# Side-chain substitutions at a nanobody interface with a RelE/ParE family toxin

The nanobody covered a largely helical surface of its target, a RelE/ParE family toxin from a type II toxin-antitoxin system. This surface mixed charged and aromatic side chains and extended to the toxin's N-terminus. All structures and effects described here were computed, with predictions rather than assays deciding each outcome.

Target sequence: MIRSFANKQTKNVFLGIREKTVPDHLVTRARAKLDRINYAKELRDLNTPTGNRLERLVGVREERYSIRVSRGWRICFTWKDGDALNVDLNNHYK

Starting nanobody: QVQLVESGGGLVQAGDSLRLACAASGITFSNYDMGWFRQAPGKEREYIARISGFGSYTYYADSVKGRYTISRDNAKNTAYLQMNSLKPEDTANYYCAAQSYAFYKDVGFKAQYWGQGTQVTVSS

Predicted complex (target, then binder):
């Protein structure tokens, strides 16, 4: 399950609170992806659907991963003992 | 005002199917997990099914697994329970419930809102 968020923006999107910094057309898709992360029992559960494009992020010491929300938008998270930590909806990976 | 309204109950024969609906108003529906419960006369309320806010997770009690299917349509603010291969022991009042989408662990279903129920009666 999700245990922590990297920022208030990502937490607000998860909770259904309006965030003007996130394009409205992405909010529903991002929330659906966050729902999957929250209920995933194992990391491999996030390989489905294949459009997630689950990737391990390089250059960091933690087991940090990303899944795709849309072109240029990803959700990044650290995976530890069945939990997602430091969950971050961002557009830094264009 | 939050309202959950069940419909689709009735009297059927063993082996029949029914589809229950739970129409929600007064909430942002996708912010809630939806659940189905049932209560037979003289019995405690049984938690039988759950669906997460966007449908990525479902739960079924062993008593209904393989026969019942929970679904939701967030555009219509409605949750559904498809009940197949009905048995006399499925006779009960059926209730939908809503739980806020939050950081809950595996603690079962903590309903914040309840419907009034719809009766399902399965004759032998």
């Amino acid at each position: 399950m999700i245990r922590s968020f990297a920022n208030k923006q990502t937490k607000n999107v998860f909770l259904g609170i309006r965030e003007k910094t996130v394009p409205d057309h992405l909010v529903t898709r991002a929330r659906a992806k966050l729902d999957r992360i929250n209920y995933a029992k194992e990391l491999r559960d996030l390989n489905t659907p294949t459009g997630n494009r689950l990737e391990r992020l390089v250059g960091v010491r933690e087991e940090r991963y990303s899944i795709r929300v849309s072109r240029g938008w990803r959700i990044c998270f650290t995976w530890k003992d069945g939990d997602a930590l430091n969950v971050d909806l961002n557009n830094h990976y264009k | 005002q939050v309202q959950l309204v069940e419909s689709g109950g009735g009297l059927v024969q063993a082996g029949d199917s029914l589809r229950l609906a739970c129409a929600a108003s007064g909430i942002t529906f996708s912010n809630y997990d939806m659940g189905w419960f049932r209560q037979a006369p003289g019995k405690e309320r049984e938690y039988i099914a759950r669906i997460s806010g966007f449908g990525s997770y479902t739960y079924y009690a062993d008593s209904v697994k393989g026969r019942y299917t929970i679904s939701r349509d967030n555009a219509k603010n409605t949750a559904y329970l498809q009940m197949n291969s009905l048995k006399p022991e499925d006779t009960a009042n059926y209730y939908c419930a809503a739980q806020s989408y939050a950081f809950y662990k595996d603690v079962g279903f903590k309903a914040q809102y309840w419907g009034q129920g719809t009766q399902v009666t399965v004759s032998s």

Residues were numbered sequentially along each chain, not by an antibody scheme. Initially, CDR1 hydrogen-bonded to target R31 and Y39, CDR2 lay along the helix bearing target D35, and CDR3 reached target F14, D35 and the N-terminus. Each design was made from, and compared with, the best so far, termed the template.

## The N-terminal edge and the helix beneath CDR2

The first design modeled Y104L, which appeared to leave binding unaffected. The CDR3 tyrosine had only grazed target M1, and leucine made similarly marginal contact with target M1 and F14. The starting nanobody remained the template.

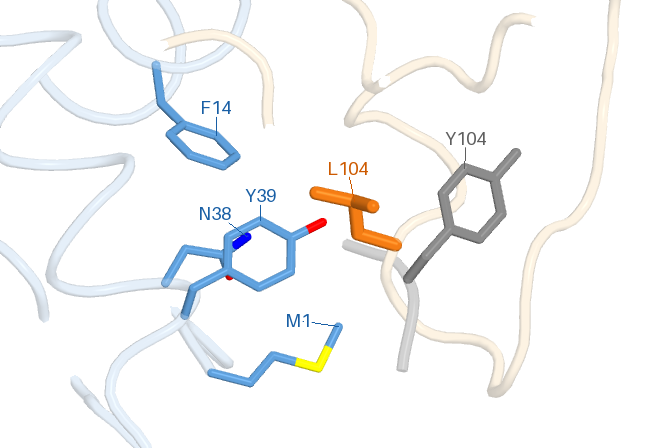
Y104L, with the old side chain in gray, the new one in orange, and target M1, F14, N38 and Y39 in blue. These views use one predicted model apiece and draw its polar contacts as dashes; a bond that most other predictions lack is treated as absent in the text.

When F54Y was introduced, predicted affinity fell. The CDR2 phenylalanine had rested against target R31, A32 and D35, whereas the variant could not be placed reliably. The added hydroxyl may have been difficult to accommodate against the helix.

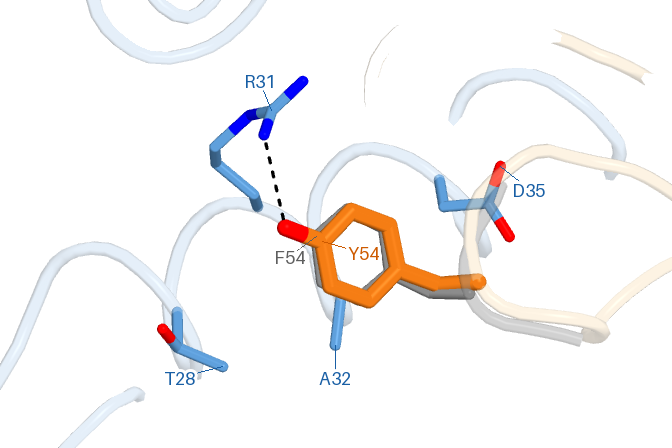
F54Y beside target T28, R31, A32 and D35.

The expected effect of F54V with K105E was strongly detrimental. Binder F54 had packed on the helix and K105 on target M1, and no dependable complex emerged without them. Either the loss of the ring or the charge reversal could have been responsible.

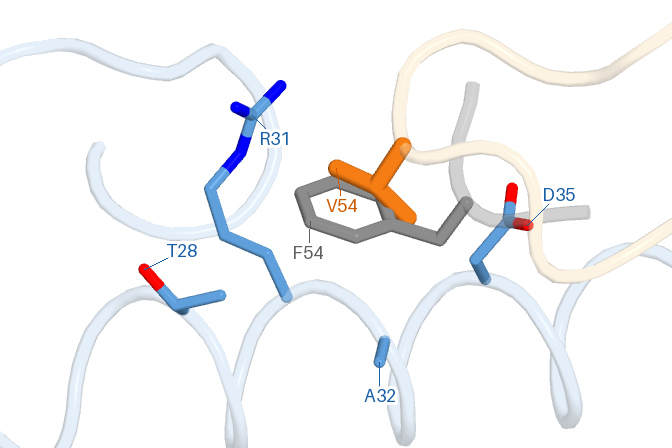
F54V with target T28, R31, A32 and D35.

## Around target D35 and F14

The binder with S56A and Y101L was predicted to bind more tightly than the template, and replaced it. In CDR2, alanine gave up the serine's side-chain hydrogen bond to target D35 but kept the backbone bond and the packing on target D35 and R36. In CDR3, leucine retained contact with target F14 while losing the tyrosine's packing and hydrogen bonds at D35. The backbone of binder F54 also gained a bond to that aspartate. Both hydroxyls thus seemed dispensable, although neither substitution could be credited alone.

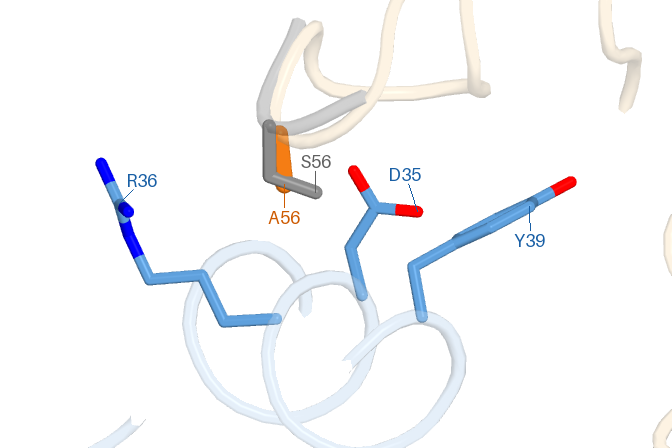
S56A near target D35, R36 and Y39.

Modeled together, L101A and K105M appeared to impair binding. Alanine still met target F14, but methionine only brushed target M1 and R3, where lysine had lain against M1 and Y39. Reduced packing at either position may have outweighed a new contact between binder Y104 and target N38.

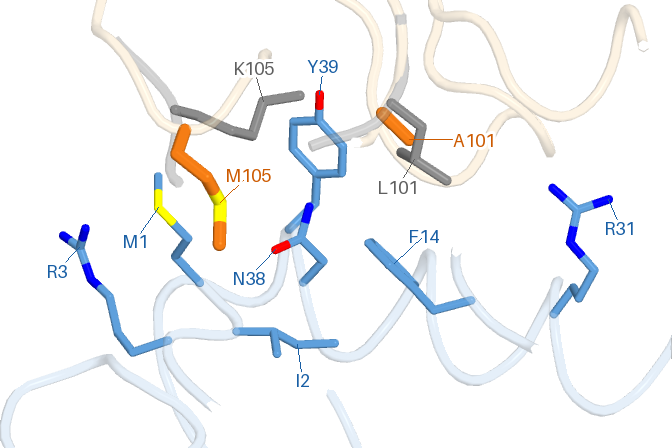
L101A and K105M among target residues including M1, R3, F14 and Y39.

With F54L and Y57Q in CDR2, computed affinity fell sharply. The template's rings had covered target R31, A32 and D35 from position 54 and target Y39 from position 57. The variant had no credible bound arrangement, plausibly because aromatic packing along the helix had been removed.

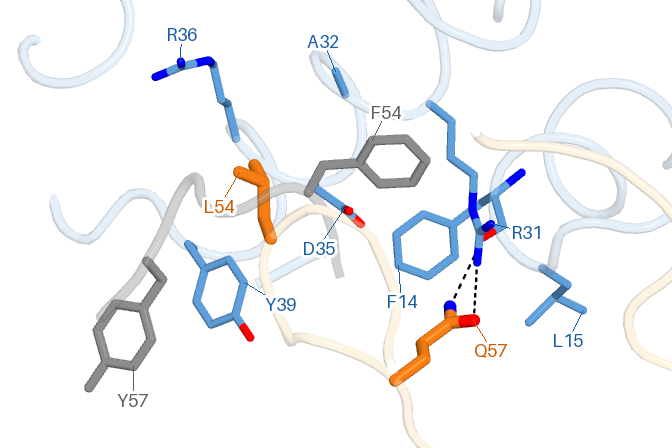
F54L and Y57Q with target residues including R31, A32, D35 and Y39.

The predicted effect of N31R with L101W was severely unfavorable. Binder N31 had hydrogen-bonded to target R31 and the backbone of target L15, while binder L101 lay against target F14. The variant's position was uncertain, but repulsion between arginines and crowding by tryptophan were both possible causes.

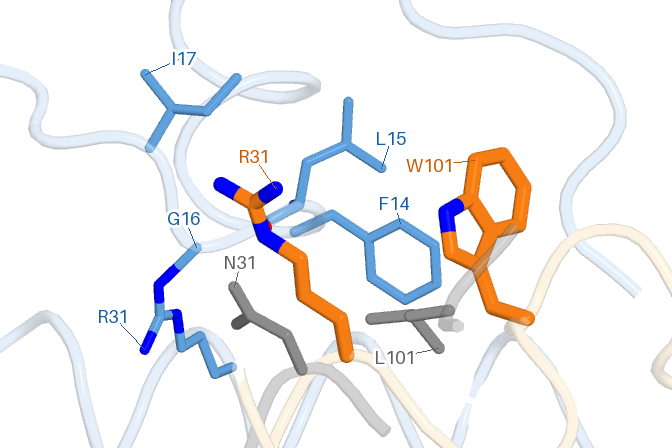
N31R and L101W near target F14, L15, G16, I17 and R31.

## CDR3 at the margin of the site

A binder carrying F103L and Y104L was expected to bind more avidly than the template, and both substitutions were carried forward. Position 103 had no persistent target contact in the template or the variant. At position 104, light contact with target M1 and I2 became light contact with M1, N38 and Y39. These contacts did not explain the gain. Y104L had been neutral in the starting background, which suggested, without establishing, a role for F103L or the combination.

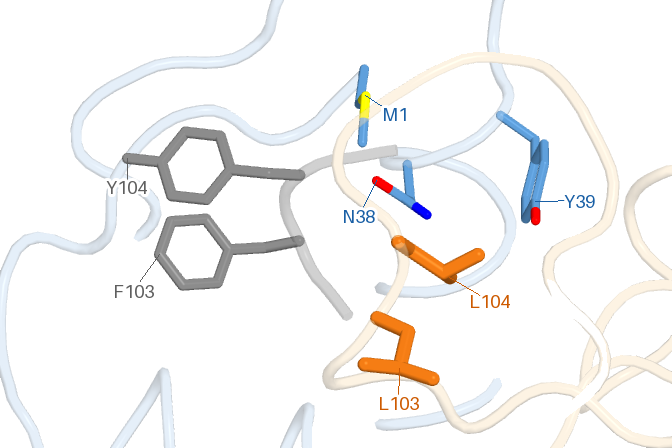
F103L and Y104L near target M1, N38 and Y39, with the old binder superimposed on the new pose.

## CDR1 and CDR2 around target R31

In the model, N31D with G53Y appeared to impair binding greatly. The aspartate replaced a hydrogen bond to target R31 with a salt bridge. Where glycine had scarcely reached target D35, tyrosine packed on target R31 and D35 and bonded to the arginine's backbone. Binder S30, however, lost its hydrogen bond to that arginine. This loss hardly explained so large a decline, and strain from replacing glycine may have contributed.

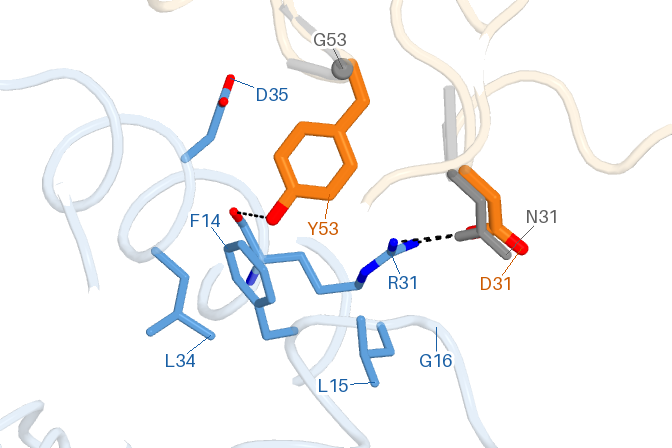
N31D and G53Y with target residues including L15, R31, L34 and D35.

When F54V was introduced alone, predicted affinity dropped steeply. Valine still touched target R31 and D35, but lost the contact with A32 and the backbone hydrogen bond to D35. Binder G55 also lost its backbone bond to target D35, and binder A56 its packing on target R36. The phenyl ring therefore seemed to seat the surrounding loop in a way that a short, branched side chain could not.

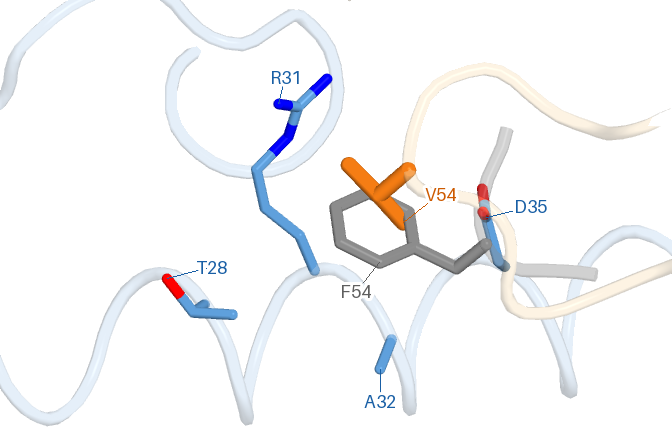
F54V against target T28, R31, A32 and D35.

The computed effect of N31I with G53H was highly detrimental, and no trustworthy pose was obtained. Isoleucine could not reproduce the asparagine's hydrogen bond to target R31, and histidine added bulk where glycine had skimmed target D35. Either might have unseated the loops.

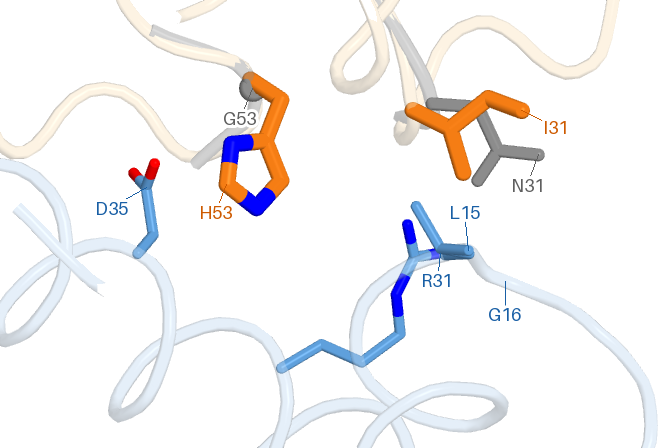
N31I and G53H near target L15, G16, R31 and D35, with the variant overlaid on the template's pose.

The design with F54L and L101F was predicted to bind far less tightly than the template. It removed the ring that lay on target R31, A32 and D35, and enlarged a leucine that lightly touched target F14, L15 and R31. Its own contacts could not be assigned, although the decline matched every earlier replacement of binder F54.

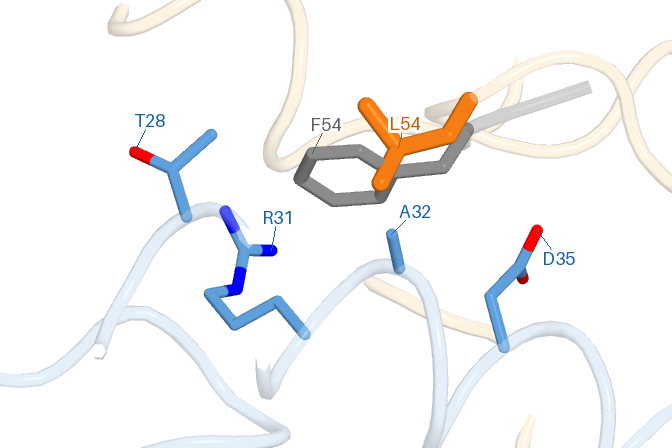
F54L beside target T28, R31, A32 and D35.

## Polar contacts along the helix

The pairing of N31E and D33I appeared to weaken modeled binding markedly. In the template, these CDR1 residues had hydrogen-bonded to target R31 and Y39, respectively. No convincing complex was found, perhaps because glutamate was too long or because isoleucine could not accept the tyrosine's hydrogen bond.

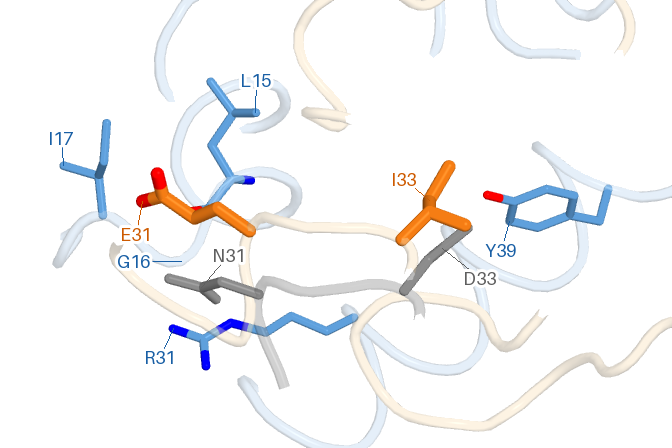
N31E and D33I with target L15, G16, I17, R31 and Y39.

On introduction of S52G and A102S, expected affinity fell substantially, and the binding mode became uncertain. Binder S52 had bonded to target D35 and packed on target Y39, whereas binder A102 only grazed target L15. Loss of the serine side chain seemed the likelier cause, but it was not tested separately.

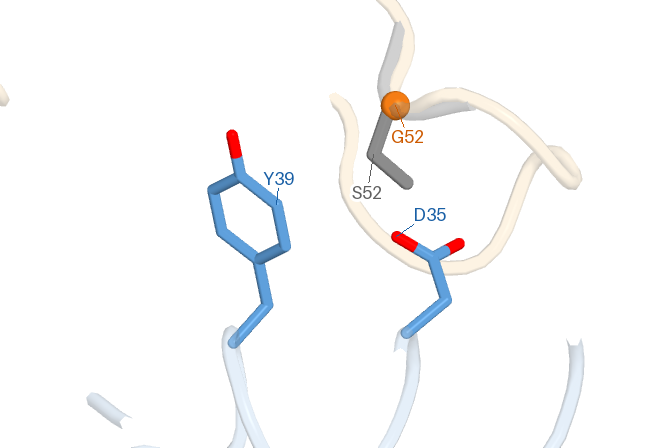
S52G near target D35 and Y39, with the variant superimposed on the template's pose.

The predicted effect of N31S was beneficial, and this design became the template. Serine preserved the hydrogen bond to target R31 and added one to the backbone of target L15, which asparagine had made in an earlier template. Binder L101 also regained its packing on target F14. The shorter polar side chain probably fitted more easily between the arginine and the neighboring backbone.

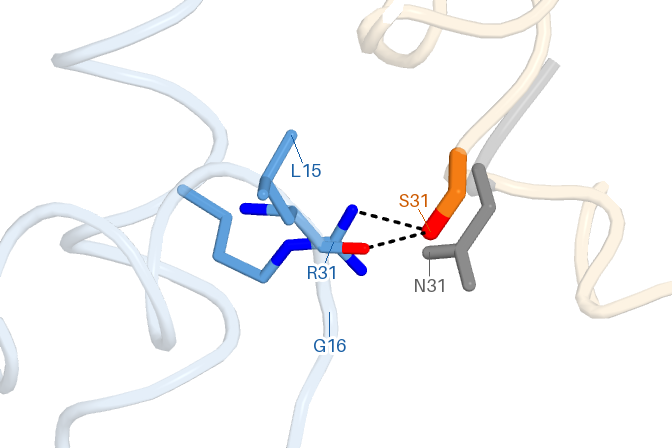
N31S beside target L15, G16 and R31.

## Target Y39, L15 and the N-terminal segment

The binder with R50L and D106Q was expected to bind much less avidly than the template. R50 in CDR2 had hydrogen-bonded to target Y39, and D106 in CDR3 had formed a salt bridge with target R3. Leucine lacked the donor and glutamine the charge, and either deficit may explain why the variant could not be positioned with confidence.

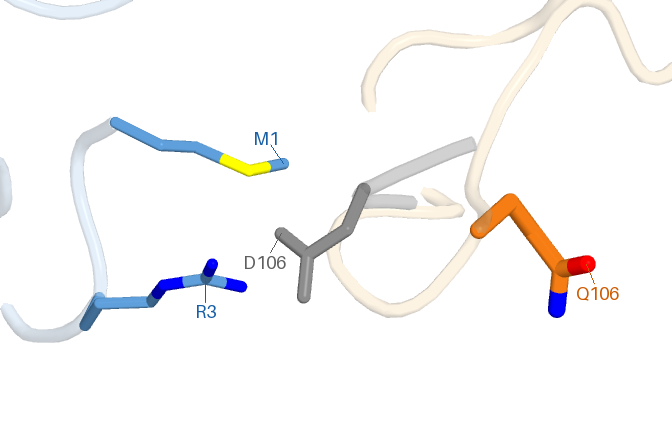
D106Q near target M1 and R3, with the variant overlaid on the template's pose.

As modeled, A102I with K105Y appeared to impair binding severely. Isoleucine, like alanine, made only glancing contact with target L15, while tyrosine lay more fully on target M1 than lysine had. Binder L101 gained packing on target L15, but binder D106 lost its salt bridge to target R3. The added nonpolar contact apparently did not compensate for that charge pair.

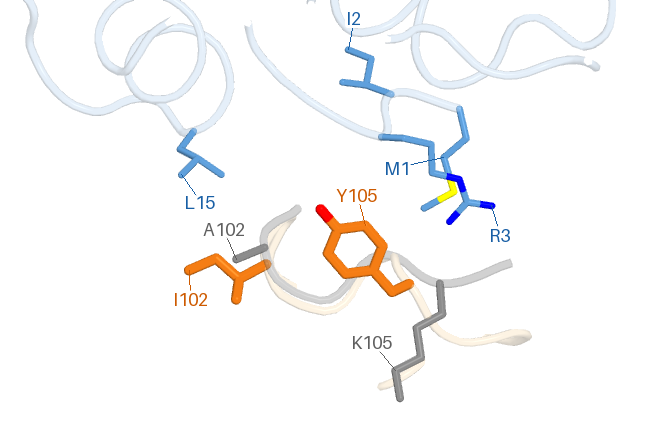
A102I and K105Y with target M1, I2, R3 and L15.

## The interface as a whole

The best design carried N31S, S56A, Y101L, F103L and Y104L. Its predicted binding was far better than that of the starting nanobody, although its interface was modeled with only moderate confidence.

Final nanobody: QVQLVESGGGLVQAGDSLRLACAASGITFSSYDMGWFRQAPGKEREYIARISGFGAYTYYADSVKGRYTISRDNAKNTAYLQMNSLKPEDTANYYCAAQSLALLKDVGFKAQYWGQGTQVTVSS

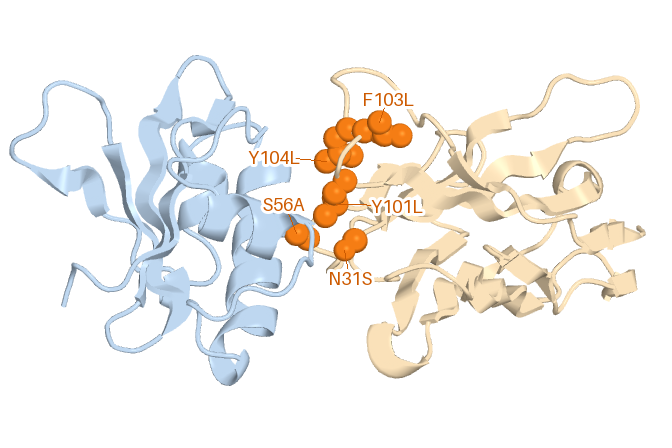
The final complex, with the target in pale blue, the binder in pale orange and side chains that differ from the start as orange spheres.

The predictions favored a binder centered on CDR2, with F54 against target R31, A32 and D35, and with S52 and the backbone of residues 54 to 56 hydrogen-bonding to that aspartate. Alanine sufficed at position 56. Small polar residues at binder positions 30 and 31 suited target R31, and leucine at 101 suited target F14. Binder D33, R50 and Y57 around target Y39, and binder D106 opposite target R3, appeared worth preserving, though each, like S52, was replaced only alongside another residue. Leucines at 103 and 104 were favored together despite little direct contact.

The predictions argued most directly against replacing binder F54, even with tyrosine. Paired substitutions also counted against bulk at binder G53, charged or hydrophobic residues at 31, and alanine or large aromatics at 101. Added contacts brought no predicted benefit in the designs that lost an existing hydrogen bond to target R31 or the salt bridge to target R3.